Q: The target is a lipocalin family protein from an unclassified Flavobacterium: MKKNYILILLMVTLSLSISSCSNDDDNNSIESTWEATHEGLIVDGVETLTPISNEGGCDKNTITFLNNGTYTETYSEFNDSECATFSESGTWSKEGNSLTTKYTAYDDDEAVIAEILELNKSTLKLKYIHTDPQGKVVEIYVVVLKRK

The starting nanobody, numbered sequentially, is: QVQLQESGGGLVQAGGSLRLSCAASGHTIRINAMGWFRQAPGKEREFVGAIFLLLGYASYADSVKDRFTISRDNAKNTVYLEMNNLKPEDTAVYYCAAQFGGASNVESEKRYRYWGQGTQVTVSS

This is the structural model for those sequences.
């Protein structure tokens, strides 16, 4: 089960221009490095969060959002007696509480949209909706990250 | 990098059953769903079914619904495709694929980043 509690950080390509001079209030607060601390599901309107394990003392998974509209996620996986760390990059944009990401490493023609449930000085909370081919919601995934 | 390895293909009589396996290795932390696709000779690759790994919800193409079942073994990072009441038109190379992150369209092969090499299933009359 631990291997299947996946921090799902999808990247889809979008360019975002964020002005730093006039609107750098809460819009600029997502531009930081965030560590994933909890993940969970919403089932029948009830949210259940579980701390993300960093087995083996591996570094926590992170997302860094940059002002130039790019982001980098870093994740670590414990194999046997060692940690392996990997990074992947993409583009991001934000409109209101809608966070759109796009992964640049592979050819992908669709964006991933997360709802921002919380964004303040310390906390970023994201909700992802997974659907089947008929558009039925089958899973609502939530991840909580803390600002480094 | 994720590596996927299918196994369990072979020759089977119509009406028979086979169970395919797909073992995932490497950096599996970002996989949220695994899918099965198939390609018959001279045809485009088509969706068979997929399973969301966290809750185990499975979805199927209409042509195989009620005959095929997808299941998972999280401890082994393996998913299975149990194929029952096989028909000659089920003859194809079967591919296992892994979908990245929170993508929602499990039917679209463009949403799958990692693919196995395929295993042949042949259903004789």

A: All structures and binding effects here are computed predictions, not measurements.

Q: Should G102R and R111K, both in the binder's CDR3, go into affinity maturation?

A: They are optional; predicted binding hardly changes, so the baseline stays. G102 only grazes the target, whereas arginine lies against target Y128 and hydrogen-bonds to Y141. K111 gives up the salt bridge to target E110 but bonds through its backbone to target Y106. The pose shifts, and gains and losses may cancel.

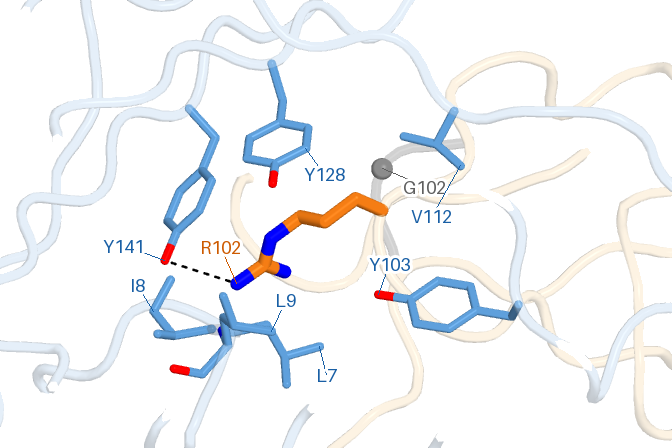
G102R near target Y128 and Y141, with the old side chain gray, the new one orange and target residues blue. Each close-up shows one of several predicted models, with close polar atoms joined by dashes; the text goes by what most predictions agree on, which may be fewer bonds.

Q: How would E107D in CDR3 change engagement with the target?

A: It strengthens predicted engagement and becomes the baseline. Both acids rest on target P133, so the shorter one may help by letting the loop settle differently. Binder N105 gains a hydrogen bond to target E110, although binder T28, I29 and R113 lose contacts.

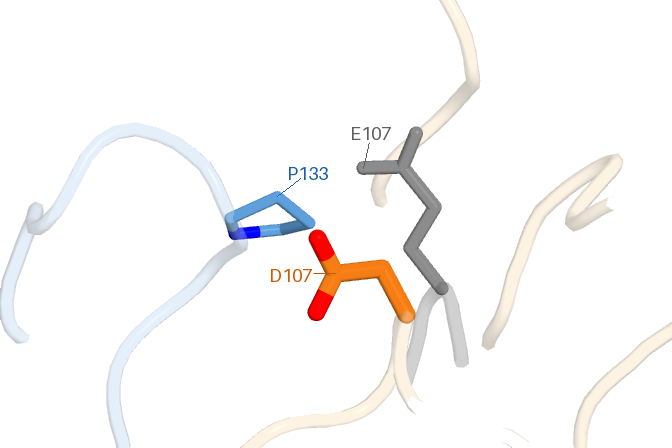
E107D beside target P133.

Q: Does S59D in CDR2 bind more tightly than the baseline?

A: No, it is predicted to bind far less tightly, with no reliable pose. Serine sits at the edge of target D132, P133 and Q134, and an added negative charge may be repelled by D132.

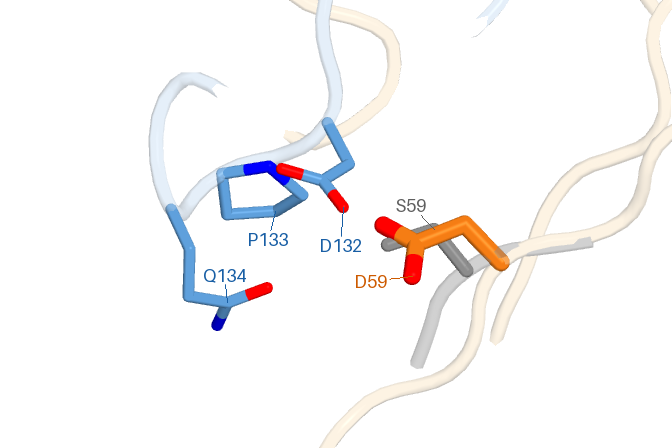
S59D near target D132, P133 and Q134.

Q: Is Y57I in CDR2 beneficial, detrimental or neutral?

A: Detrimental, by prediction. Tyrosine hydrogen-bonds to target D132 and lies against both it and V138. Isoleucine, lacking the ring and hydroxyl, keeps only V138. The pose shifts, and binder L54 loses target E139 and Y141.

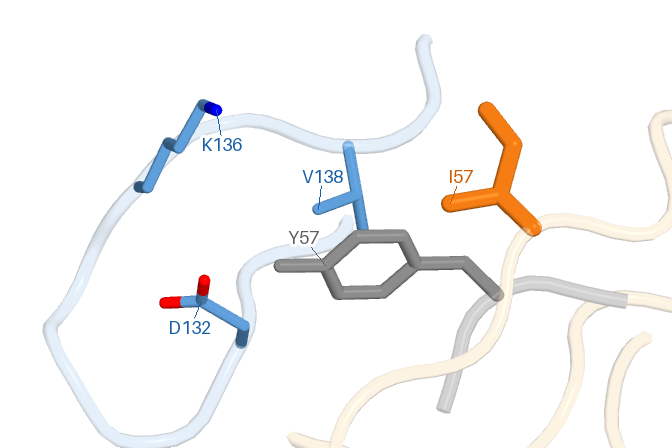
Y57I with target D132, K136 and V138.

Q: Should L55F in CDR2 go into maturation?

A: No; it seems to undermine predicted binding badly, leaving the pose uncertain. Leucine fits against target L41 and E139, where a rigid aromatic ring is probably too bulky.

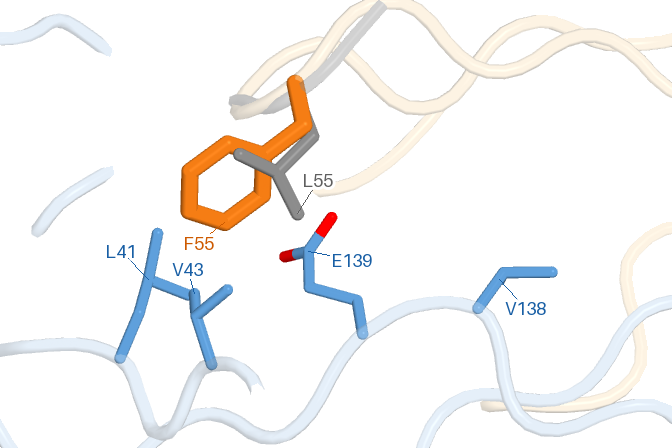
L55F, laid onto the baseline pose, near target L41 and E139.

Q: What does F100R in CDR3 do to engagement?

A: Predicted engagement is about unchanged, and the baseline stays. Phenylalanine sits against target Y75, E88 and Y103, which arginine only brushes. In the shifted pose, binder T28 and I29 regain their contacts with target E77 and Y75, perhaps compensating.

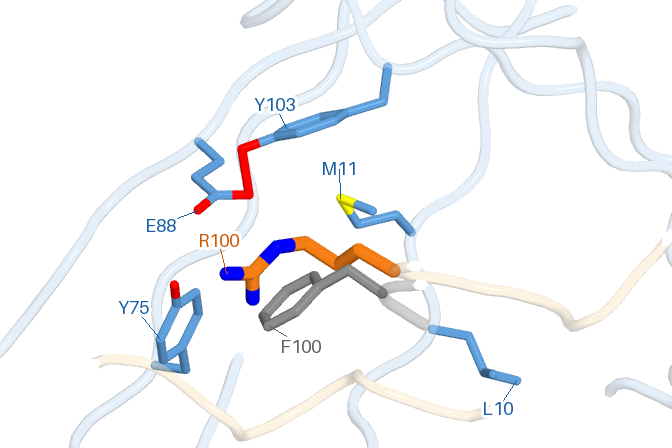
F100R near target Y75, E88 and Y103.

Q: Do R30M in CDR1 and Y57D in CDR2 together give tighter binding?

A: No, predicted binding is far weaker, and no dependable pose emerges. Binder R30 normally lies on target Y75, and Y57 bonds to target D132. The pair removes a positive charge and puts an acid beside an acid. Either swap could be responsible.

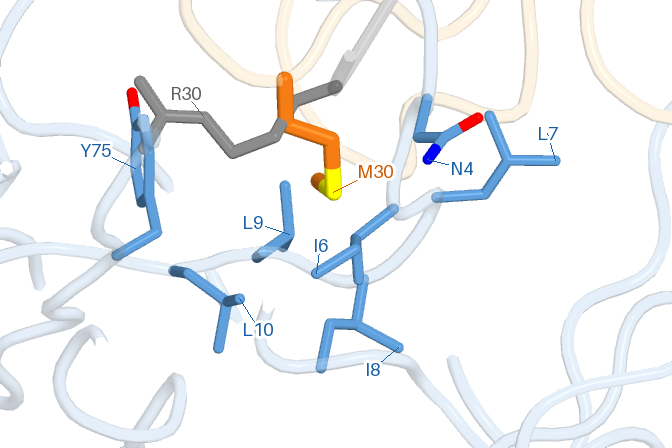
R30M near target Y75.

Q: Which label fits K110E in CDR3: beneficial, detrimental or neutral?

A: Strongly detrimental in the prediction, with the binder's placement in doubt. Lysine forms a salt bridge with target D108, part of an acidic loop that would probably repel glutamate.

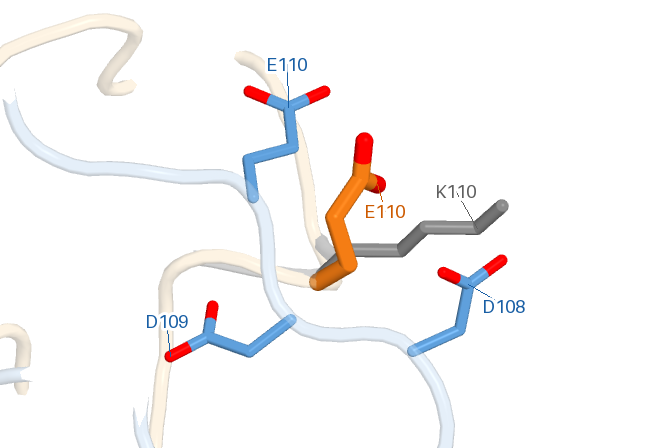
K110E, laid onto the baseline pose, by target D108, D109 and E110.

Q: Should K110I go into maturation?

A: No; predicted binding drops sharply, again without a trustworthy pose. Isoleucine is uncharged and cannot pair with target D108. Taken with K110E, this suggests that the positive charge itself matters, beyond any repulsion.

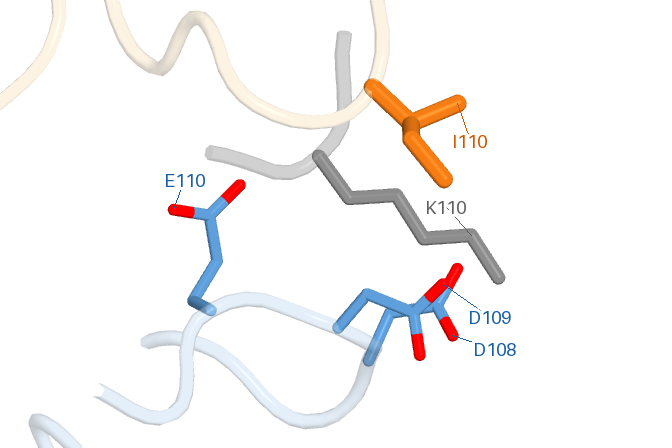
K110I by target D108, D109 and E110.

Q: How would A103G with R111Q, both in CDR3, change engagement?

A: They weaken predicted engagement. Glycine keeps the backbone hydrogen bond to target H130 but loses alanine's packing there. Glutamine still lies against target E110 and adds a hydrogen bond. The pose shifts, costing binder L54 and Y57 some packing, and neither swap can be blamed alone.

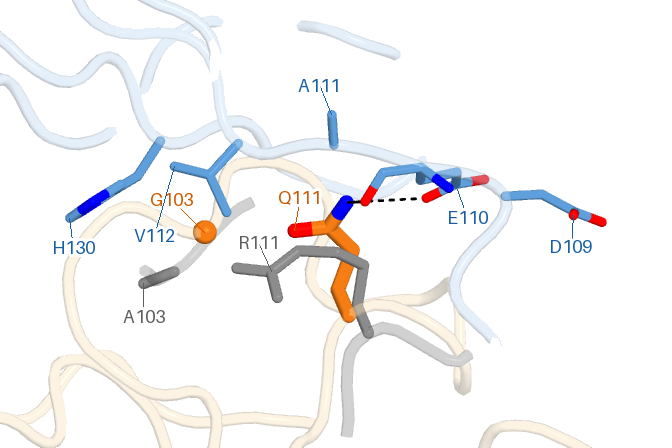
A103G and R111Q with target H130 and E110.

Q: Does Y57R bind more tightly than the baseline?

A: No, less tightly in the prediction. Arginine could in principle pair with target D132, but like isoleucine it keeps only V138. Tyrosine's shape and hydroxyl seem to suit this spot better than a positive charge does.

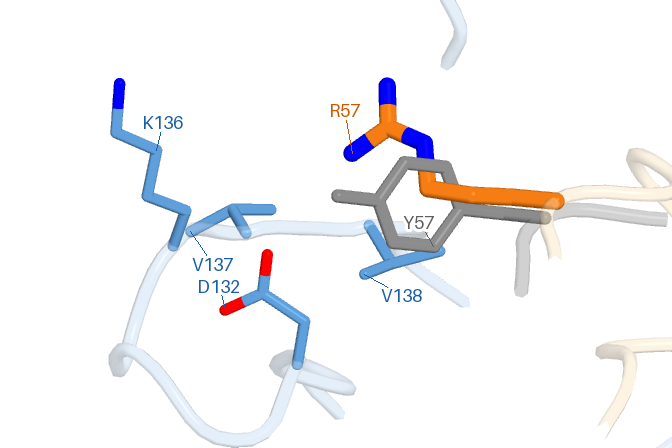
Y57R with target D132, K136 and V138.

Q: How would you label S108P in CDR3?

A: Detrimental to predicted binding. Serine hydrogen-bonds to target E110. Proline cannot donate that bond and rests on target P133 instead. The pose shifts, and binder N105 also loses its bond to target E110, perhaps because proline constrains the loop.

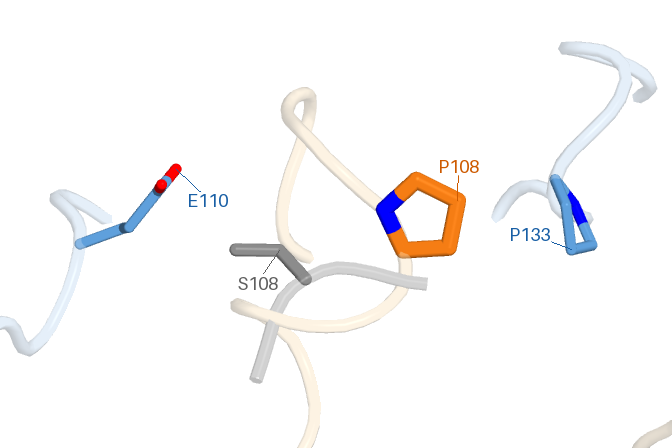
S108P with target E110 and P133.

Q: Should L55V in CDR2 and S104T in CDR3 go into maturation?

A: Yes; they seem to boost predicted binding greatly, and both enter the baseline. Valine keeps target E139 but lets go of L41. Threonine only skims target V112, much as serine skimmed I129 to T131. The pose shifts, bringing binder Y57 against target K136. These contacts don't explain so large a gain, and neither swap can take the credit alone.

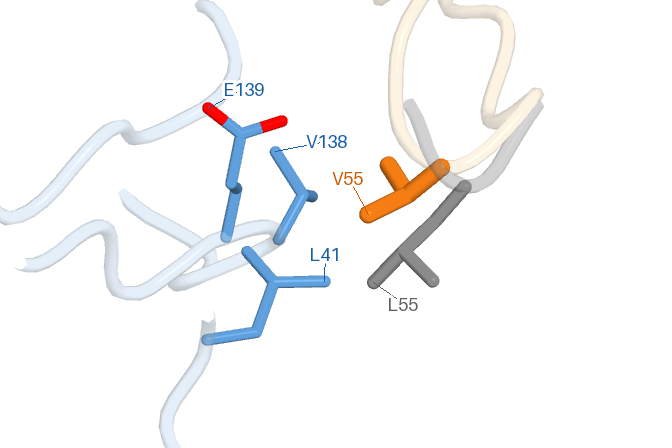
L55V near target L41, V138 and E139.

Q: What does G101K in CDR3 do to engagement?

A: It weakens predicted engagement. Glycine only grazes target Y103, while lysine forms a salt bridge with target E39 and lies on Y141. However, the pose shifts, and binder Y57 loses packing on target D132 and K136, as does binder F100 on target E88. Making room for lysine apparently costs more than it brings.

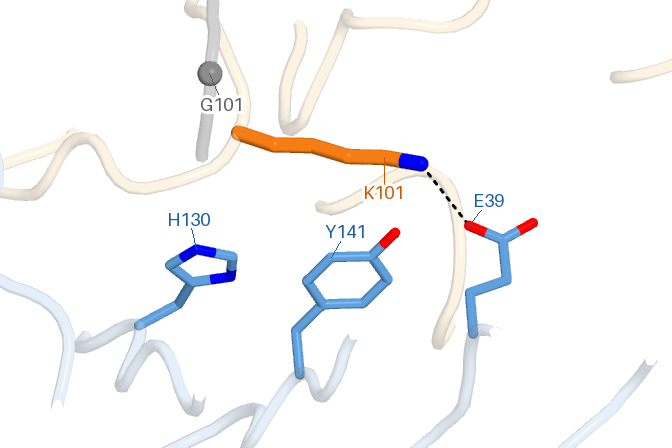
G101K near target E39, H130 and Y141, with the old binder laid onto the new pose.

Q: Does G102E bind more tightly than the baseline?

A: Yes, it is predicted to bind more tightly and becomes the baseline. Glycine has no lasting contact, whereas glutamate lies against target V112 and Y128 and hydrogen-bonds to H130. Binder H27 also gains a bond to target N79. Arginine reached Y128 too, in an earlier pair that gave no gain, so the H130 bond may be what counts.

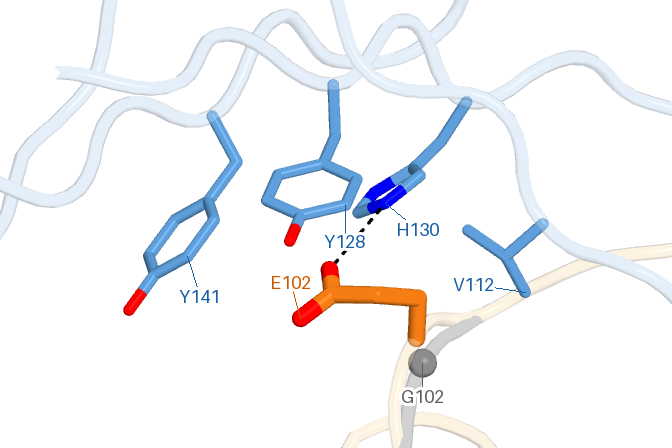
G102E with target V112, Y128 and H130.

Q: Is T104N in CDR3 beneficial, detrimental or neutral?

A: Neutral by prediction, so threonine stays. Asparagine turns a glancing contact with target V112 into packing and hydrogen-bonds to the backbone of target E110 and A111. Such bonds may merely replace those made with water.

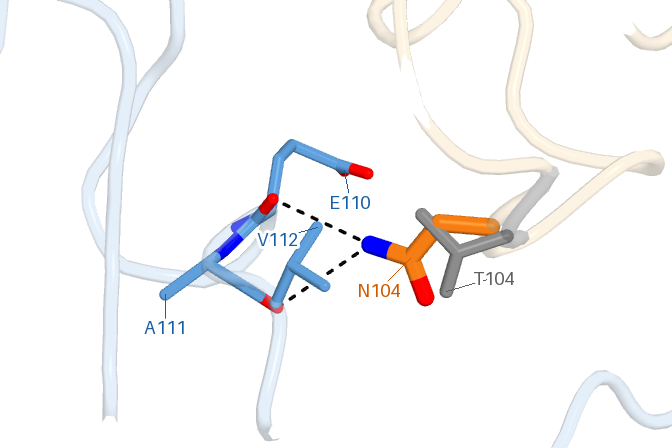
T104N with target E110, A111 and V112.

Q: With E102 now in the binder, should G101K go into maturation?

A: No; it seems to undermine predicted binding severely. Lysine trades glycine's light touch on target Y103 for a salt bridge with target E73. Meanwhile binder H27 loses its bond to target N79, binder K110 its salt bridge to target D107, and binder R111 its backbone bond to target Y106. Glycine's small size or flexibility is probably needed here.

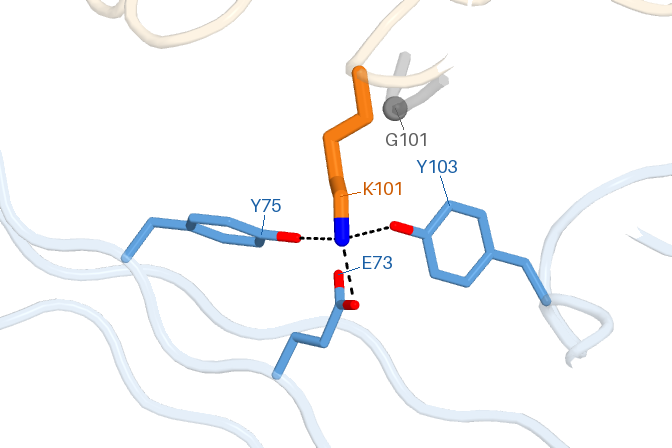
G101K near target E73, Y75 and Y103.

Q: Which design comes out best overall?

A: The one carrying L55V, G102E, S104T and E107D. It is predicted to bind far better than the start, with a confidently modelled interface: QVQLQESGGGLVQAGGSLRLSCAASGHTIRINAMGWFRQAPGKEREFVGAIFLLVGYASYADSVKDRFTISRDNAKNTVYLEMNNLKPEDTAVYYCAAQFGEATNVDSEKRYRYWGQGTQVTVSS

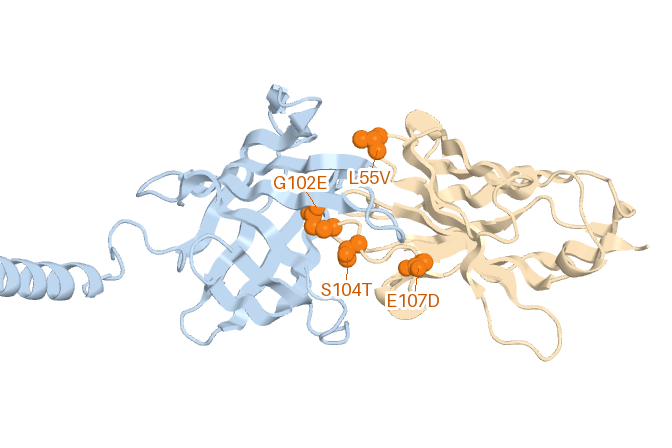
The final complex, with the target pale blue, the binder pale orange and side chains that differ from the start as orange spheres.

Q: What does this target want from a binder?

A: In CDR3, the predictions favor lysine at binder 110, facing the target's acidic loop, with hydrogen-bond donors at binder 105 and 108 for target E110. They favor glycine at 101, glutamate at 102 to reach target H130, and aspartate over glutamate at 107. Positions 100 and 104 appear more forgiving.

In CDR2, they favor tyrosine at binder 57 for target D132, K136 and V138, and a modest aliphatic side chain at 55, with binder F52 and L54 covering the neighboring strands. In CDR1, binder H27 to R30 hold the patch from target E73 to N79, though none is swapped alone.

They disfavor an acid at binder 59, an aromatic ring at 55, lysine at 101, proline at 108, and giving up binder Y57 or K110. A new salt bridge or hydrogen bond is no guarantee of better predicted binding, especially when it displaces contacts already in place.